# Tuning a nanobody against a DUF7344 protein

The target is a DUF7344 domain-containing protein from Natronococcus.

Target sequence: MGSENYTVSVSHRSDEILSSLSNTQRRRVMLYLQQEGPASKSEIAHQLITWKYDSHSDEISDKAVKRVKMNLHHKHLPELKDAGLVEYDRRSEMVLVRDLPELAELCLDHCESADLPS

Starting nanobody, numbered sequentially along the chain: EVQLVESGGGLVQPGGSLRLSCAASGRTFSELNFGWFRQAPGKGRELVASIHRRDNPTYYPDSVEGRFTISRDNAKRMVYLQMNSLRAEDTAVYYCAAKAQIRRGSWDIYWGQGTQVTVSS

This is the structural model for those sequences.
């Protein structure tokens, strides 16, 4: 009887991690933070735009930039935070990863070649 | 563990220049990424410059682009912020921050105590 509670808890945690990583932009956020460390929302948005538009920032519309920033702020960061994958530094609101679960690391490693430009 | 001490703040007239310094002690200076942040009264802490451990600046917001320059000297274990063409809006406490990798994919951030910059006529 107690083992079923442990199994459900482990499955729920895995579901949270996998669900949070089922989106390319959320995986790109995690890959950036994994590689470069703590970053502001502005830094993260800049990198996501660069990866999405292949470094042609001068040619990117203001509407596209605003959409990336709004999705990051309202959807992606909250989902990653709720899954326990990112934290916010209280002083600076910088986003960081202090403890990356092994399942998340495996997912990010597997997807990296497809998610990031060469 | 990293300890950071900022210096070089002060009072300056609009259009003037200041150079901030950040002395880093502890381990492995050459493996740290750094940033300068500022906090004006009543506002949150804002990133104004960041620099990679390989000496390349990695970010400036539009508000300081072309006026501020971050640099580092690994031999002296110093990080600098050159601030030119200062404006009243640049008045803030400026903080040095170090980003340290604890292990693969895991990071922490360390803060200095800050140095006051006041731009006033």

Every structure and binding outcome described here comes from computational prediction rather than measurement.

## 1. What does N33F do in CDR1?

Result: Predicted affinity is essentially unchanged, so the starting design remains the current lead. The binder's N33 hydrogen-bonds to the backbone of target E36, which phenylalanine only grazes. Binder K99 picks up a bond to that backbone, perhaps compensating.

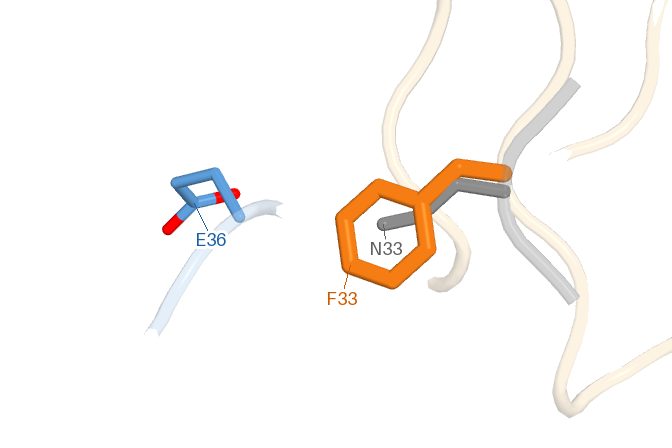
N33F near target E36, with the old side chain gray, the new one orange and target residues blue. Dashes in these pictures mark polar contacts in a single prediction; only those that persist from model to model count as bonds in the text.

## 2. How does S106K fare in CDR3?

Result: The mutation is predicted to be harmless but is not adopted. Serine's hydrogen bond to the target's R98 backbone disappears, and lysine merely brushes target D99. Binder W107 loses two hydrogen bonds and binder D108 its salt bridge, though new contacts with target Q35 and E36 may offset this.

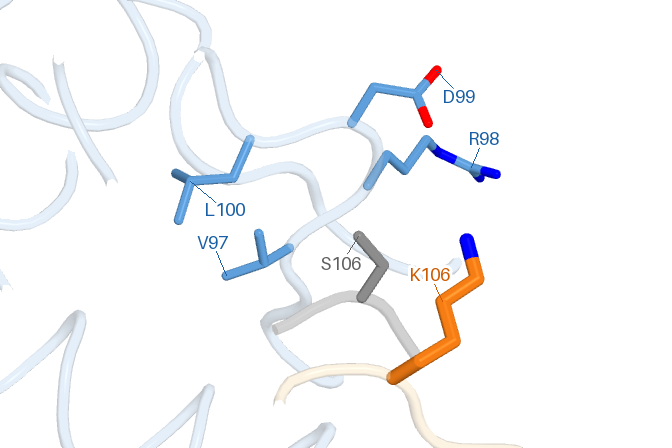
S106K beside target V97, R98, D99 and L100.

## 3. What happens with S50Y in CDR2?

Result: This mutant scores below the current lead. The binder's S50 hydrogen-bonds to target E43, whereas tyrosine yields no reliable model of the complex. The ring may be too bulky for a spot that suits a small hydroxyl-bearing side chain.

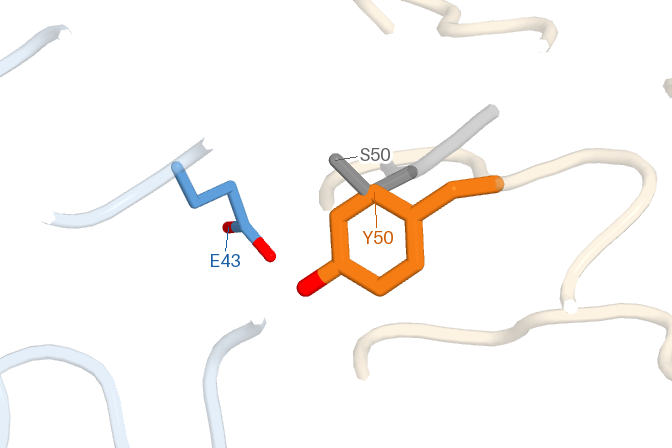
S50Y next to target E43.

## 4. What is the effect of D108S in CDR3?

Result: The calculation is indifferent, and the current lead stays. Serine gives up aspartate's salt bridge to target R98 and finds no lasting partner. Binder W107 also loses two hydrogen bonds, but binder N33, R53 and K99 gain polar contacts with target E36, possibly balancing the losses.

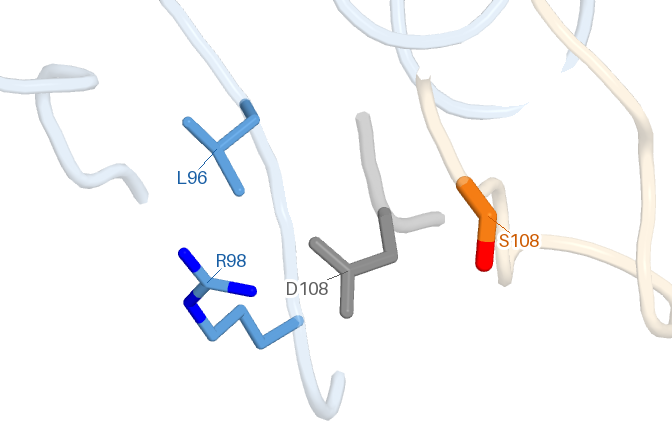
D108S with target L96 and R98.

## 5. Does R103Y in CDR3 change the picture?

Result: The mutant scores level with the current lead and is set aside. Arginine's salt bridge to target D99 goes, and tyrosine makes no persistent contact, while binder H52 settles against target E36. This charge pair appears dispensable.

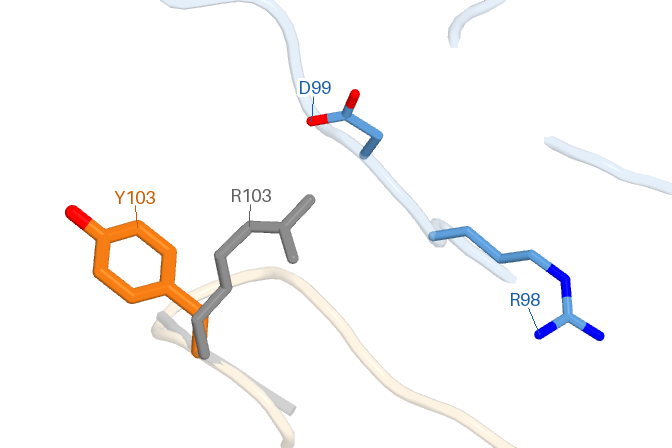
R103Y near target R98 and D99.

## 6. Where does Q101W in CDR3 land?

Result: Predicted affinity decreases. Glutamine only skims target Q34, and tryptophan finds no stable contact. Nearby, binder R104 loses its salt bridge to target D109, suggesting that the large ring disturbs the loop.

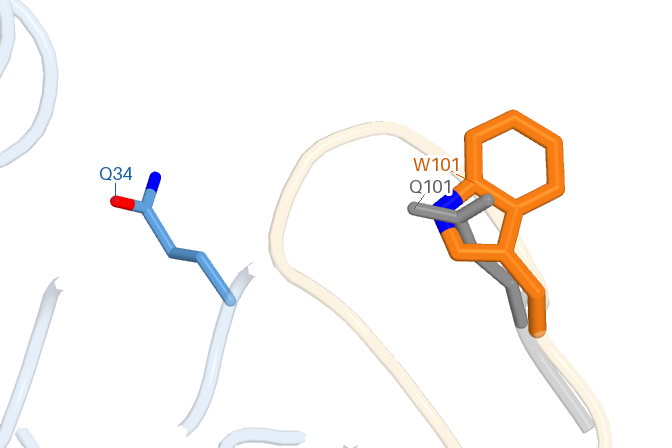
Q101W beside target Q34.

## 7. How does N33S in CDR1 compare?

Result: Predicted binding holds steady, as does the current lead. Serine loses asparagine's hydrogen bond to the target's E36 backbone, and binder K99 again steps in. With both a small and a large replacement tolerated, this position looks permissive.

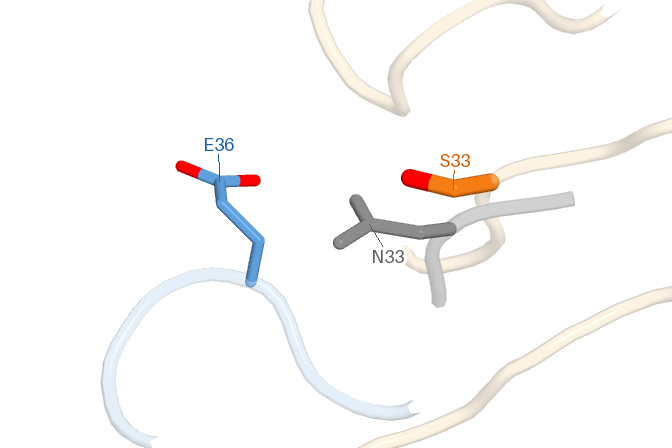
N33S near target E36.

## 8. What does Q101S do in CDR3?

Result: The mutation is favored by the calculation, and this mutant becomes the current lead. Serine drops glutamine's faint touch on target Q34 and makes no regular contact itself. Binder H52 now rests against target E36, but that also happens with R103Y, without benefit. The contacts leave the gain unexplained, though a smaller side chain may let the loop settle more easily.

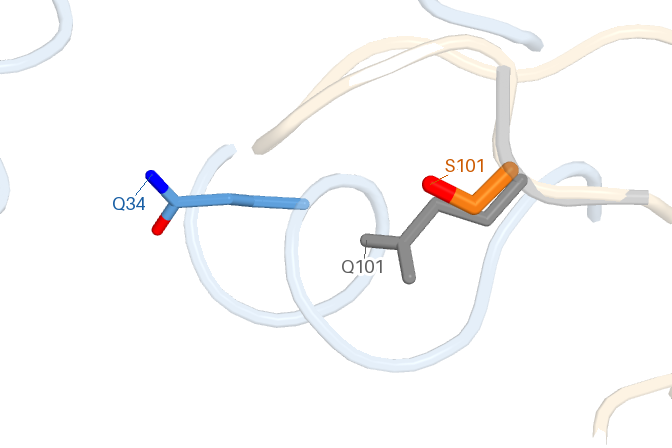
Q101S beside target Q34.

## 9. How does D108Q fare in CDR3?

Result: It is predicted to destabilize the complex severely. The salt bridge to target R98 becomes a hydrogen bond, and binder H52 leaves target E36. Charge loss alone is an unlikely cause, since serine is tolerated here in the starting design. Glutamine's extra length may be the problem.

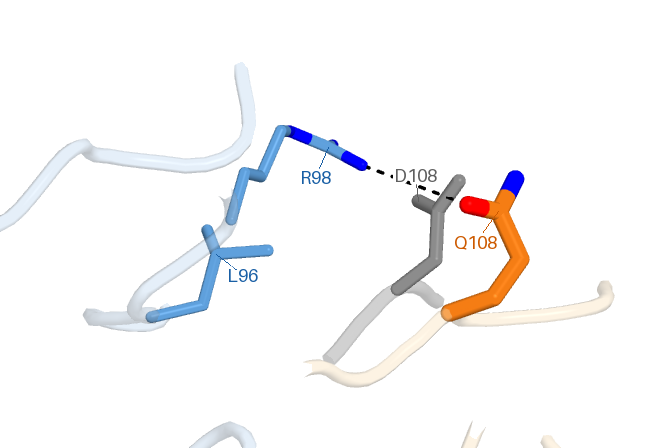
D108Q with target L96 and R98.

## 10. What happens with W107T in CDR3?

Result: Predicted affinity falls sharply. The binder's W107 lies against target E36, G37 and P38, hydrogen-bonds to the backbones of target L33 and Q34, and pairs its own backbone with that of target V97. With threonine, no trustworthy binding arrangement emerges, presumably because so small a residue cannot cover this surface.

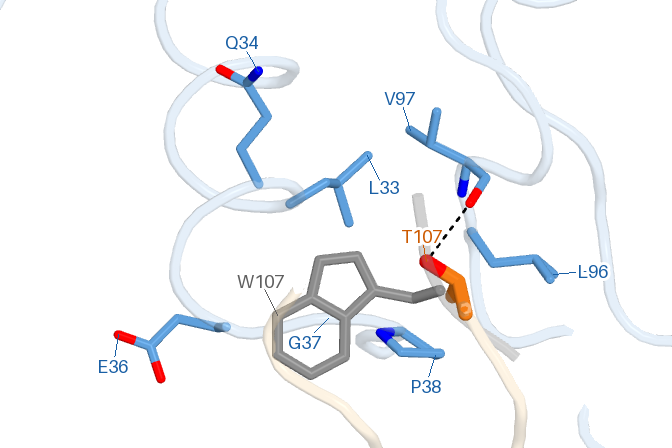
W107T among target L33, Q34, E36, G37, P38, L96 and V97.

## 11. What is the effect of Y59L in CDR2?

Result: The calculation disfavors this mutation. In the current lead, tyrosine lies across target S42, E43 and H46. Leucine keeps the latter two but loses S42, so a flat ring may cover this patch better than a branched chain.

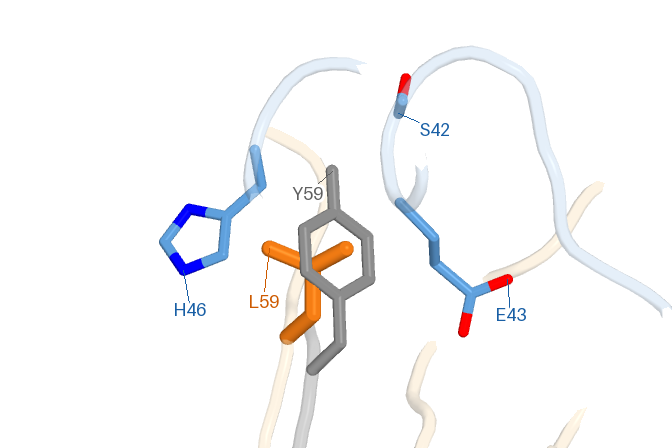
Y59L against target S42, E43 and H46.

## 12. How does R104Q in CDR3 compare?

Result: The mutation is predicted to be harmful. Arginine forms salt bridges with target E105 and D109, while neutral glutamine makes only glancing contact with E105. This acidic stretch of helix seems to call for a positive charge.

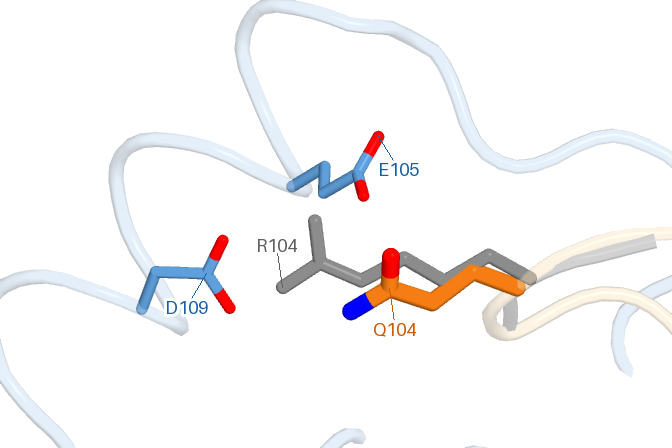
R104Q facing target E105 and D109.

## 13. Where does D108W in CDR3 land?

Result: This mutant scores far below the current lead. Aspartate pairs with target R98, but with tryptophan the model cannot place the binder with confidence. Together with the serine and glutamine mutants, this suggests that room here is limited.

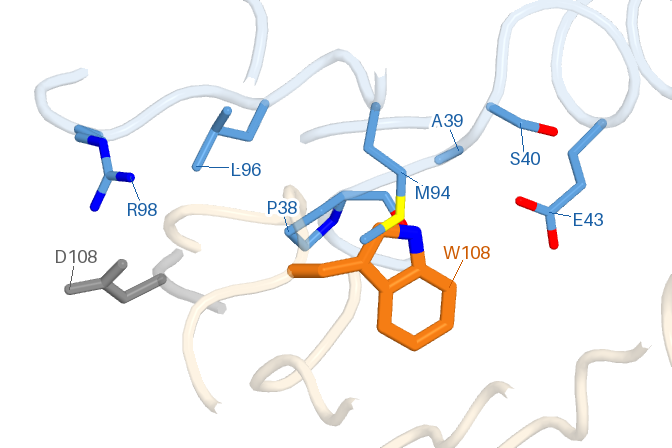
D108W laid onto the current lead's pose, with target P38, A39, S40, E43, M94, L96 and R98.

## 14. What does K99F do in CDR3?

Result: Predicted affinity increases, making this mutant, which retains Q101S, the current lead. Lysine packs against target P38 and M94, hydrogen-bonds to the P38 backbone and forms a salt bridge with target E43. Phenylalanine keeps only the packing. A nonpolar ring probably suits proline and methionine better, and it avoids the cost of stripping water from a charged group.

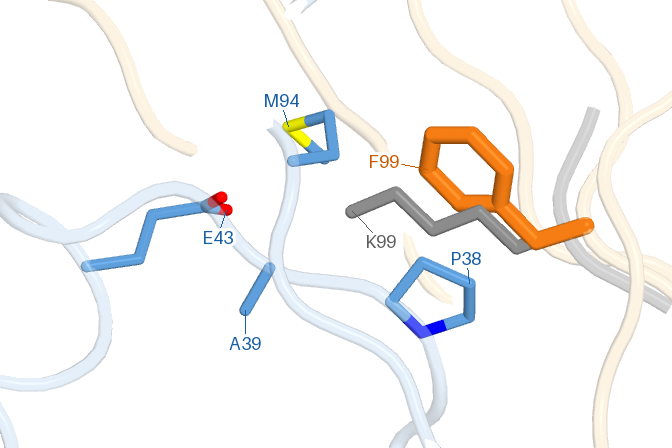
K99F among target P38, A39, E43 and M94.

## 15. Does R104K in CDR3 change the picture?

Result: The mutation is predicted to be harmless, and the current lead keeps its arginine. Lysine preserves the salt bridge to target D109 while losing the one to E105. Given the glutamine outcome, a positive charge that reaches D109 appears to be enough.

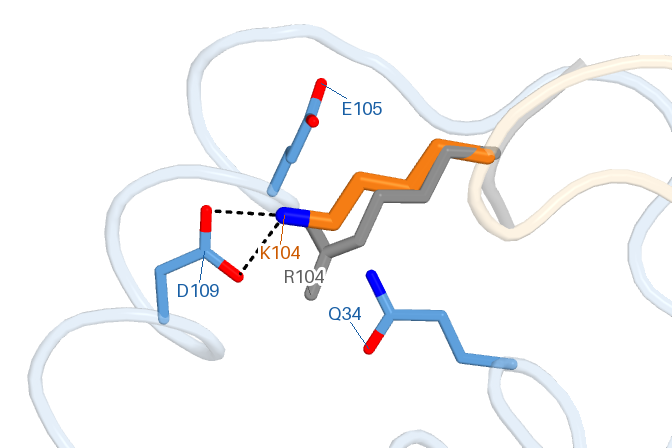
R104K with target Q34, E105 and D109.

## 16. How does W107Y fare in CDR3?

Result: It is predicted to destabilize the complex. Tyrosine keeps tryptophan's contacts with target Q34, G37, P38 and V97 but loses those with L33 and E36. Binder S106 also loses its bond to the target's R98 backbone, while binder W111 gains packing on target R91. A single ring seems an incomplete substitute for the broader indole.

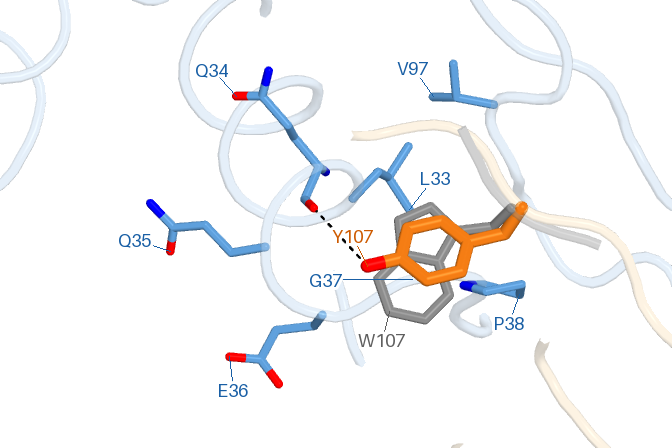
W107Y among target L33, Q34, Q35, E36, G37, P38 and V97.

## 17. What happens with Y59F in CDR2?

Result: The calculation shows no real preference, so tyrosine stays. Phenylalanine maintains the packing on target S42 and E43 and also reaches H46. Set beside the leucine mutant, this suggests that the ring matters more than the hydroxyl.

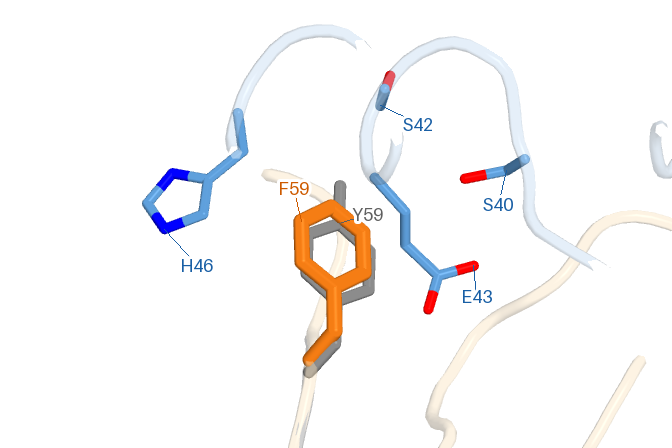
Y59F near target S40, S42, E43 and H46.

## What this target wants from a binder

The best design carries Q101S and K99F. It scores far above the start, and its interface is predicted with confidence.

Final sequence: EVQLVESGGGLVQPGGSLRLSCAASGRTFSELNFGWFRQAPGKGRELVASIHRRDNPTYYPDSVEGRFTISRDNAKRMVYLQMNSLRAEDTAVYYCAAFASIRRGSWDIYWGQGTQVTVSS

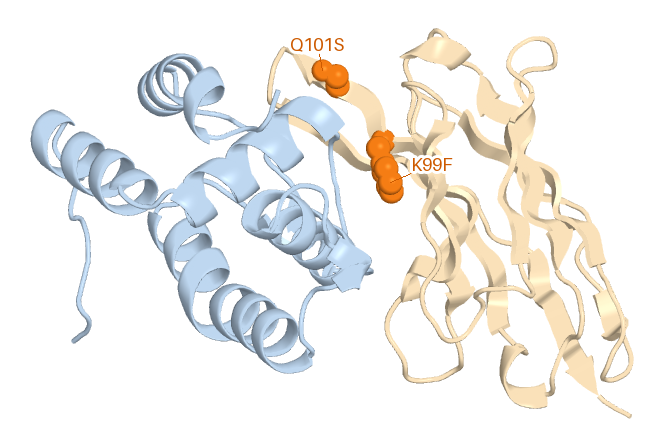
The final complex, with the target pale blue, the binder pale orange and the side chains that differ from the start as orange spheres.

The predictions favor an interface built around CDR3. Binder position 107 does best with tryptophan, spanning the target's L33 to P38 segment. Position 99 prefers phenylalanine to lysine against target P38 and M94, and position 104 needs a positive charge near target D109. Short side chains suit position 108, where aspartate meets target R98, and serine is the best residue tried at 101.

In CDR2, the calculation favors an aromatic ring at 59 and serine over tyrosine at 50, both beside target E43. Binder F37, R45, L47, I109 and W111 add modelled packing but are untested. Positions 33, 103 and 106 tolerate the replacements tried.

The changes predicted to cost affinity are added bulk at binder positions 50, 101 or 108, a smaller residue at 107, loss of the ring at 59 and loss of the charge at 104.